The target is the putative sulfur carrier protein YedF from Salmonella typhi.

Target sequence: MKNIVPDYRLDMVGEPCPYPAVATLEAMPQLKKGEILEVVSDCPQSINNIPLDARNHGYTVLDIQQDGPTIRYLIQK

Starting minibinder sequence: SQAAFEAEVLRLARELAPRVRAAFEARPEGGIHVFIFPVGDAKFIFSFRRLTPGDDPRLRVRAAAARREDGDRRYRRATLDRSLRELLQ

Here is the predicted structure of the unmutated complex.
């Protein structure tokens, strides 16, 4: 998935849990079909919550990349 | 430049401020609200996180946008703290 270019970037670095997951769920309905959201988070619970929430709402998790304390998610509408 | 981007972020945050107020009024104990806001070829996403309680909260405003510059696609981001009243001015 090296060449995926997201349409929007939701920057949640420094935001405590559960805000990255809440923000992701609020952003995704505003995307058009097929658009991709990049979420960047360093709250520890997001590794479980963001992918689960996305899948439960019918979104596609295209990629998860951890870079130290920071996790980047690519989620498609 | 980053300074120009931050000025644009503040301007757009002020445009969003009535919607931000409405969102927090609907959820007085709410913590964060997010707005997708495309402007021309720029694709902004804003978040407004409540930092203080009350009807005039301080908000952490974060924005990121992709913008094509000199043939390159770049992402810029900004963080600023403002009260809701400041944004509504």
């Amino acid at each position: 998935m090296k060449n995926i270019v997201p349409d929007y970037r939701l920057d949640m670095v420094g935001e405590p849990c559960p805000y990255p997951a809440v923000a992701t769920l609020e952003a995704m309905p505003q995307l058009k079909k097929g658009e991709i959201l990049e979420v960047v988070s360093d709250c520890p619970q997001s590794i479980n919550n963001i992918p689960l929430d996305a899948r439960n709402h019918g979104y596609t998790v295209l990629d998860i990349q951890q870079d130290g304390p920071t996790i980047r998610y690519l989620i498609q509408k | 430049s980053q300074a120009a981007f931050e000025a644009e972020v503040l301007r757009l945050a002020r445009e969003l401020a009535p919607r931000v107020r409405a969102a927090f009024e609907a959820r007085p104990e709410g913590g964060i609200h997010v707005f997708i806001f495309p402007v021309g070829d720029a694709k902004f996403i804003f978040s407004f996180r409540r930092l203080t309680p009350g009807d005039d909260p301080r908000l952490r405003v974060r924005a990121a946008a992709a913008r094509r510059e000199d043939g390159d696609r770049r992402y810029r981001r900004a963080t600023l703290d403002r009260s809701l009243r400041e944004l509504l001015q």

All structures and binding effects here are computed, not measured, and may be mistaken.

The first mutant is H33R+A64Q+R73A, with the starting binder as the reference. H33 hydrogen-bonds to target E26, A64 grazes target R9, and R73 has no lasting contact. Predicted binding is about the same. R33 forms a salt bridge with target E26 and Q64 rests against target R9, but contacts lost along the binder's first strand may offset these gains.

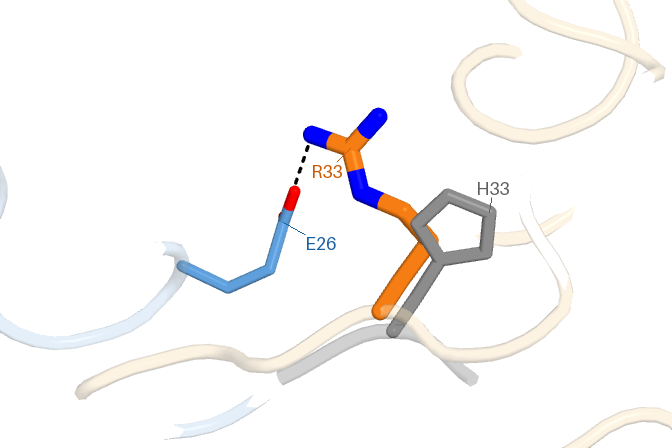
H33R beside target E26, with the old side chain gray, the new one orange and target residues blue. The close-ups each come from a single predicted structure, whose polar contacts are dashed; the text goes by what most predictions agree on, which may be fewer bonds.

In F35L+I45Y+R60N, the central residue is I45, which lies against target R9 and L10; F35 and R60 only brush target Q30 and E15, respectively. Computed binding goes down sharply. No reliable bound structure emerges. Tyrosine may be too large for position 45, although its effect is not isolated.

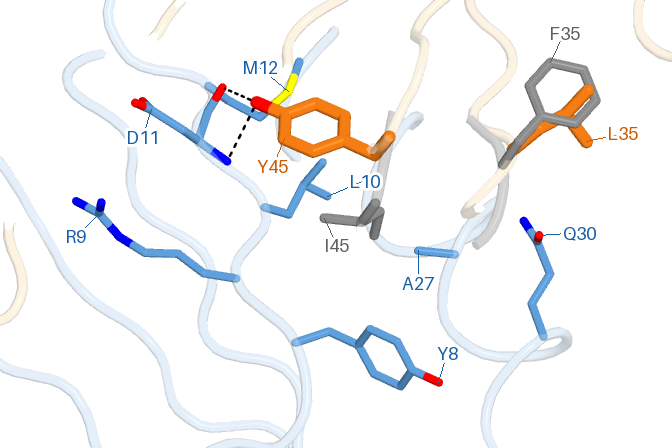
I45Y and F35L with target Y8 through M12, A27 and Q30.

I36E+R62E+R77H alters I36, which contacts target Y8, Q30 and L31, and two arginines that pair with target D11, R62 also reaching E15. The mutant is predicted to destabilize the complex greatly. Its placement is uncertain, but plausible causes are a charge among nonpolar neighbors at 36 and repulsion between E62 and the target's acids.

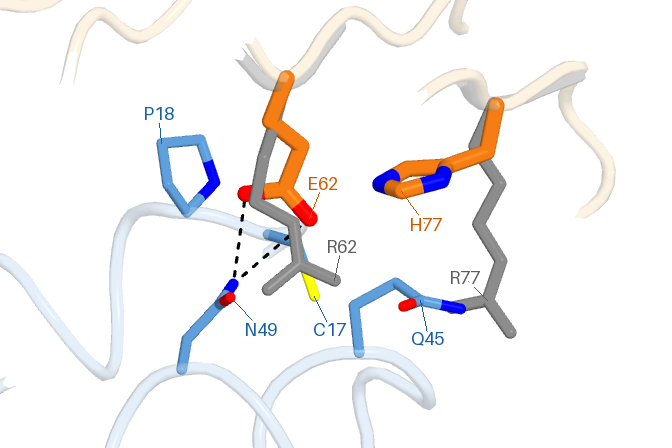
R62E and R77H with target C17, P18, Q45 and N49, the old binder overlaid on the new pose.

I36Q changes only the isoleucine nestled against target Y8, Q30 and L31. Predicted binding is far weaker, and the binder finds no dependable position. Glutamine is uncharged and of broadly similar size, so its polarity probably suits this patch poorly.

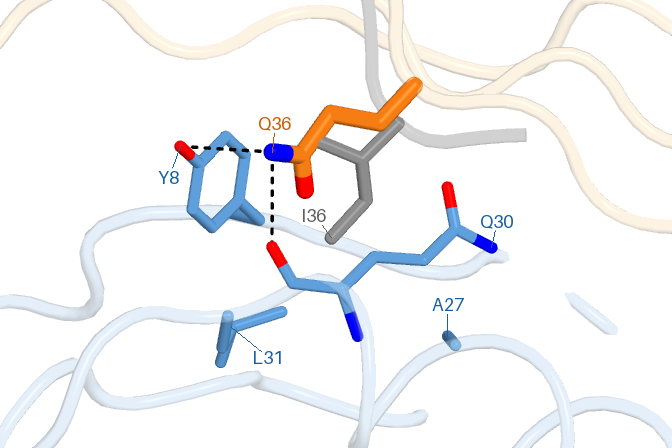
I36Q with target Y8, A27, Q30 and L31.

R77S replaces an arginine that forms a salt bridge with target D11. Computed binding hardly moves. Serine scarcely reaches D11, but binder R62 keeps its own bridge and adds a hydrogen bond to that residue's backbone, which may make R77 dispensable.

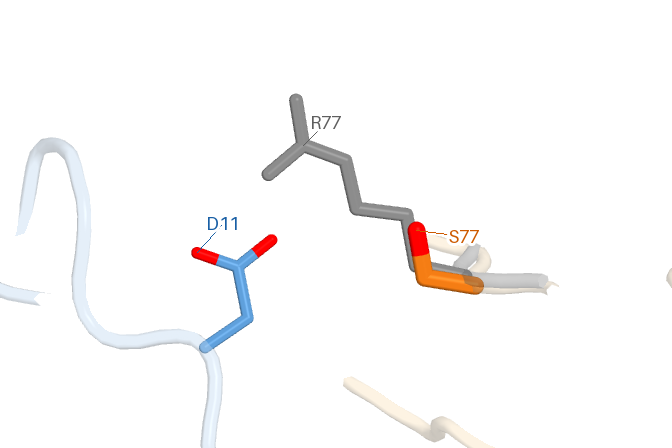
R77S beside target D11.

Y75R exchanges a tyrosine that leans on target P6 and R9 and hydrogen-bonds to the P6 backbone. The predicted stability of the complex is essentially unchanged. R75 pairs with target E38 but also approaches the positive target R9, so attraction and repulsion may cancel.

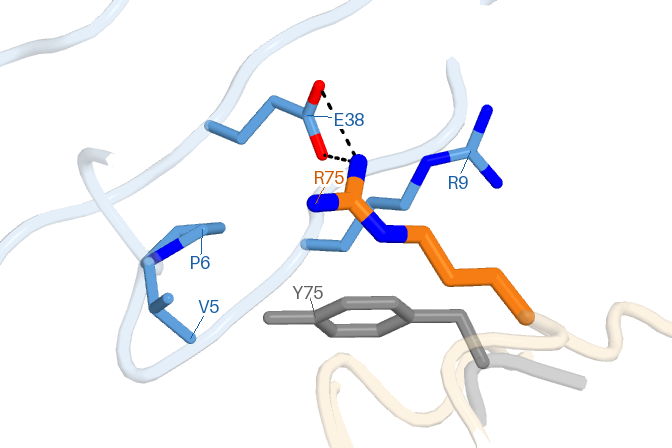
Y75R with target V5, P6, R9 and E38.

I36L swaps the isoleucine facing target Y8, Q30 and L31 for its isomer. Predicted binding is slightly stronger, and this mutant becomes the reference. L36 retains those contacts, including the backbone hydrogen bond to Q30, and also reaches target A27. Branching farther from the backbone seems to fit the patch better while keeping it nonpolar.

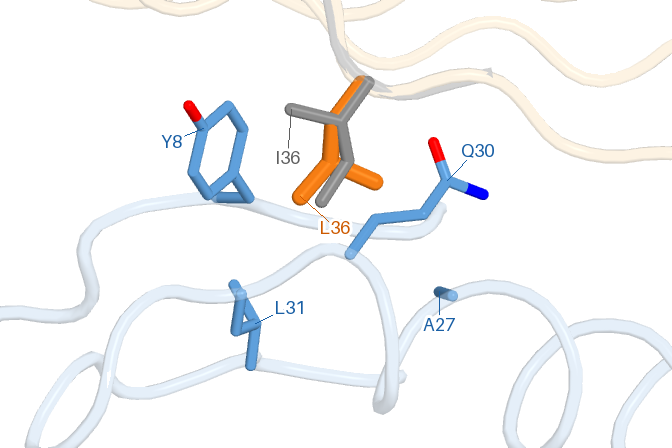
I36L with target Y8, A27, Q30 and L31.

R62Y acts on the third strand, where arginine bridges target D11 and E15 and hydrogen-bonds to the V13 backbone. Computed binding goes down. Tyrosine lies against target L10 and D11 and bonds to the backbone of R9 and D11, but these contacts apparently cannot replace a positive charge between two acids.

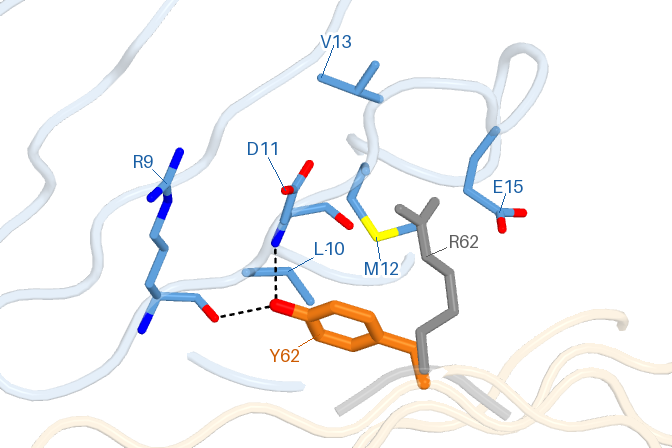
R62Y with target R9 through V13 and E15.

F44V+S47Y+R49N lies along the second strand. F44 and S47 skim target Y8 and M12, respectively, while R49 pairs with target E15 and rests on Y19. The predicted result is a much less stable complex. Y47 and N49 both hydrogen-bond to E15, but the bridge from 49 disappears, and binder I32 loses target M12 and V22. Either the missing arginine or crowding by tyrosine could be responsible.

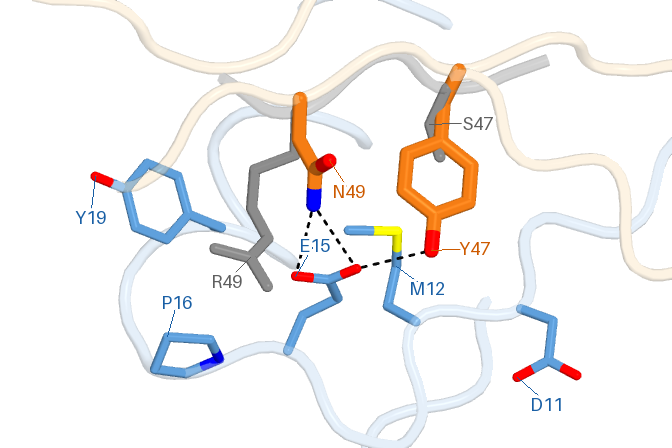
R49N and S47Y with target D11, M12, E15, P16 and Y19.

In I45A+R68F+R73P, I45 starts against target Y8 and L10, R68 has no stable partner, and R73 grazes target V5 through D7. Predicted binding stays level. A45 keeps only L10, while F68 covers target V5, P6 and R9, possibly making up for the smaller side chain.

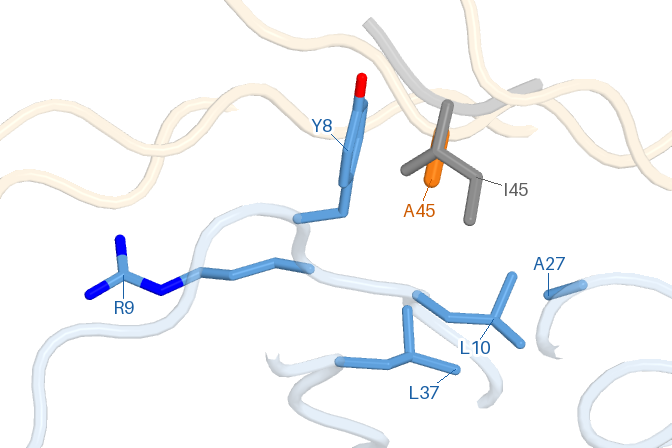
I45A with target Y8, R9, L10, A27 and L37.

V34R replaces a valine seated against target L10, A23, E26 and A27, with backbone hydrogen bonds to E26 and Q30. Computed binding falls steeply, leaving no trustworthy model of the complex. Although E26 offers an opposite charge, there is probably no room for arginine so close to the target helix.

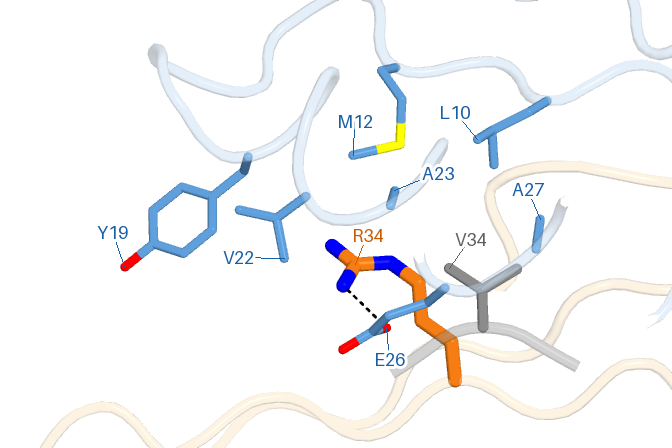
V34R amid target residues including L10, A23, E26 and A27.

R68F alone alters an arginine with no persistent target contact. There is little change in predicted binding. Phenylalanine settles on target V5 and P6, but the salt bridges from binder R27 and K43 to target E26 and E35 are lost, perhaps cancelling a modest gain at the edge.

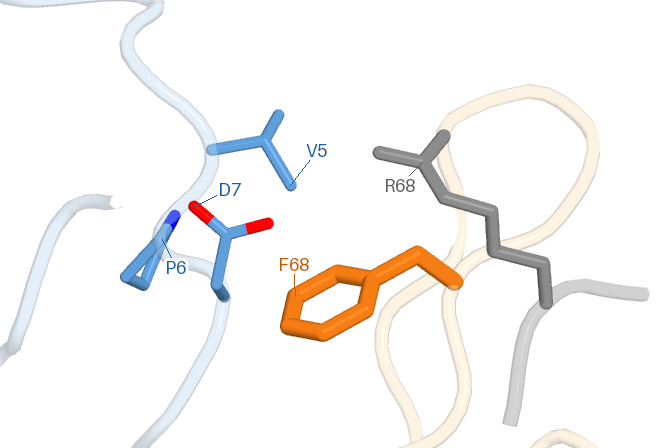
R68F with target V5, P6 and D7.

I32K+L36Y+S47V involves I32, which touches target M12, Y19 and V22; L36, in the patch around target Y8 and L31; and S47, which brushes target M12. Predicted binding is much weaker, with no credible docking arrangement. A charge at 32 or a bulky ring at 36 could each disrupt nonpolar packing.

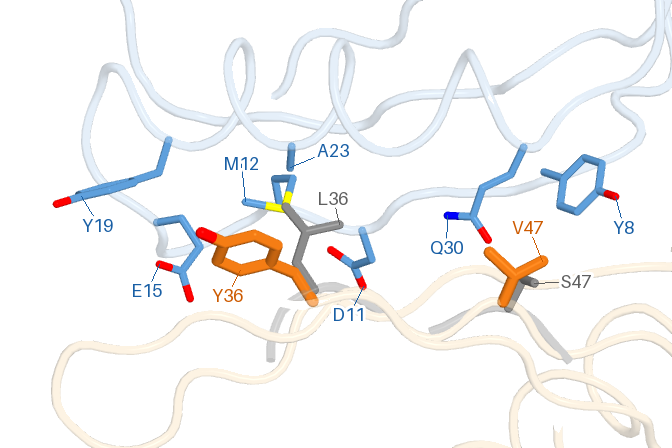
L36Y and S47V with target residues including Y8, M12, Y19 and Q30, the old binder overlaid on the new pose.

P38R+I45L+R73A changes I45, set against target Y8 and L10, along with P38 and R73, which only skim the target between V5 and Y8. Computed binding goes up, and all three mutations pass into the reference. L45 touches the same residues, R38 hardly reaches Y8, and A73 has no regular partner. Leucine may fit more comfortably, but the contacts do not explain the gain.

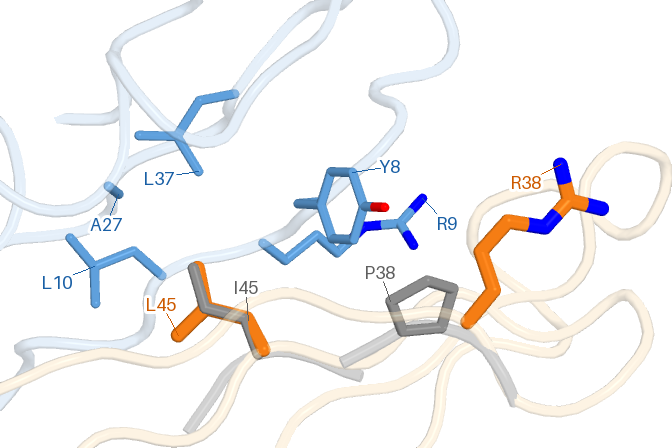
I45L and P38R with target Y8, R9, L10, A27 and L37.

In R58I+D72R+R77S, only R77 begins with a consistent contact, its salt bridge to target D11. The combination is predicted to stabilize the complex slightly and becomes the reference. I58 has no lasting contact, while R72 and S77 just graze target V5 and D11. Binder L45 gains target R9, and binder R68 gains target V5. Since R77S alone is neutral in the starting binder, the benefit may arise indirectly from the other mutations.

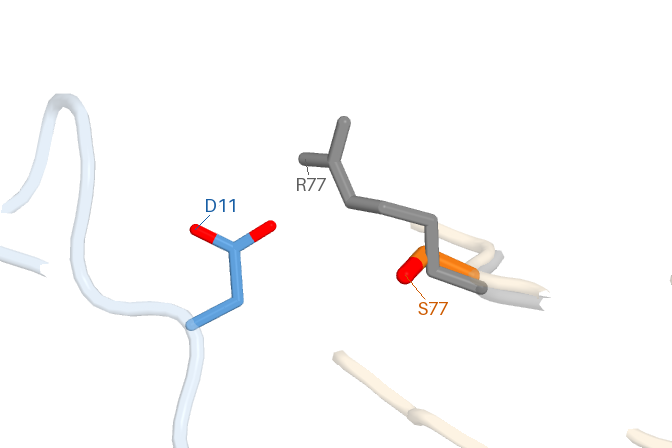
R77S beside target D11.

G31P+F37L+R72E changes residues in faint contact with target Y19, Y8 and V5, respectively. Predicted binding is weaker. The loop residue P31 now rests on Y19, while neighboring binder I32 loses target Y19 and A23. Proline may distort the entry to the first strand, though the charge reversal at 72 could also contribute.

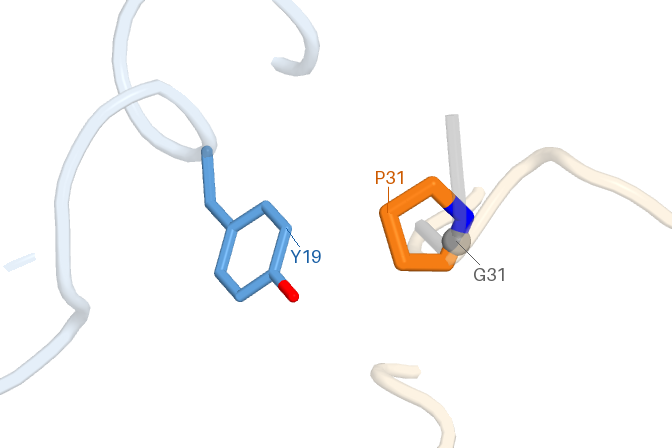
G31P beside target Y19.

L36W+K43W+F44M replaces L36, against target Y8, A27, Q30 and L31; K43, which bridges target D7 and E35; and F44, which grazes target Y8. Computed binding drops a long way, and no bound geometry is convincing. Tryptophan probably overfills position 36, and at 43 it removes a complementary charge, but these effects cannot be separated.

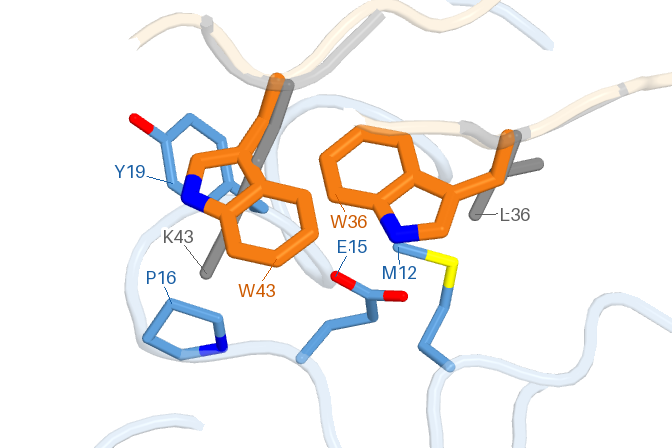
L36W and K43W with target M12, E15, P16 and Y19, the old binder overlaid on the new pose.

The best design overall is I36L+P38R+I45L+R58I+D72R+R73A+R77S, whose predicted binding is far stronger than that of the start.

Final sequence: SQAAFEAEVLRLARELAPRVRAAFEARPEGGIHVFLFRVGDAKFLFSFRRLTPGDDPILRVRAAAARREDGRARYRSATLDRSLRELLQ

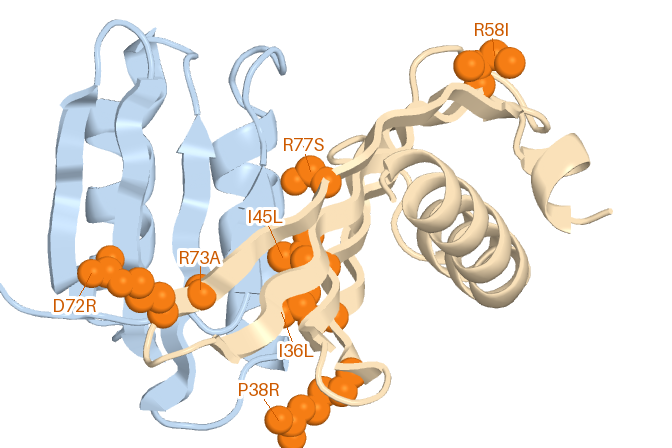
The final complex, with the target pale blue, the binder pale orange and side chains that differ from the start as orange spheres.

The predictions favor a binder whose first strand lays compact nonpolar side chains along the target helix: I32 against target M12, Y19 and V22, V34 against A23 and A27, and leucine at 36 among Y8, A27 and L31. Backbone hydrogen bonds to target Q30 accompany this row, and binder L45 extends it onto target Y8 through L10. Around this core, the models favor positive residues facing the target's acids: K43 toward D7 and E35, R49 toward E15, and, with the most direct evidence, R62 between D11 and E15. Binder positions 33, 68, 73, 75 and 77 appear more tolerant.

The clearest things to avoid are a polar side chain at binder position 36, arginine at 34 and loss of the arginine at 62. Combined mutants also argue, less firmly, against large aromatics at 36, 43, 45 and 47, lysine at 32 and proline at 31. Added contacts at the rim do not by themselves ensure stronger predicted binding, so the nonpolar core and its flanking charge pairs come first.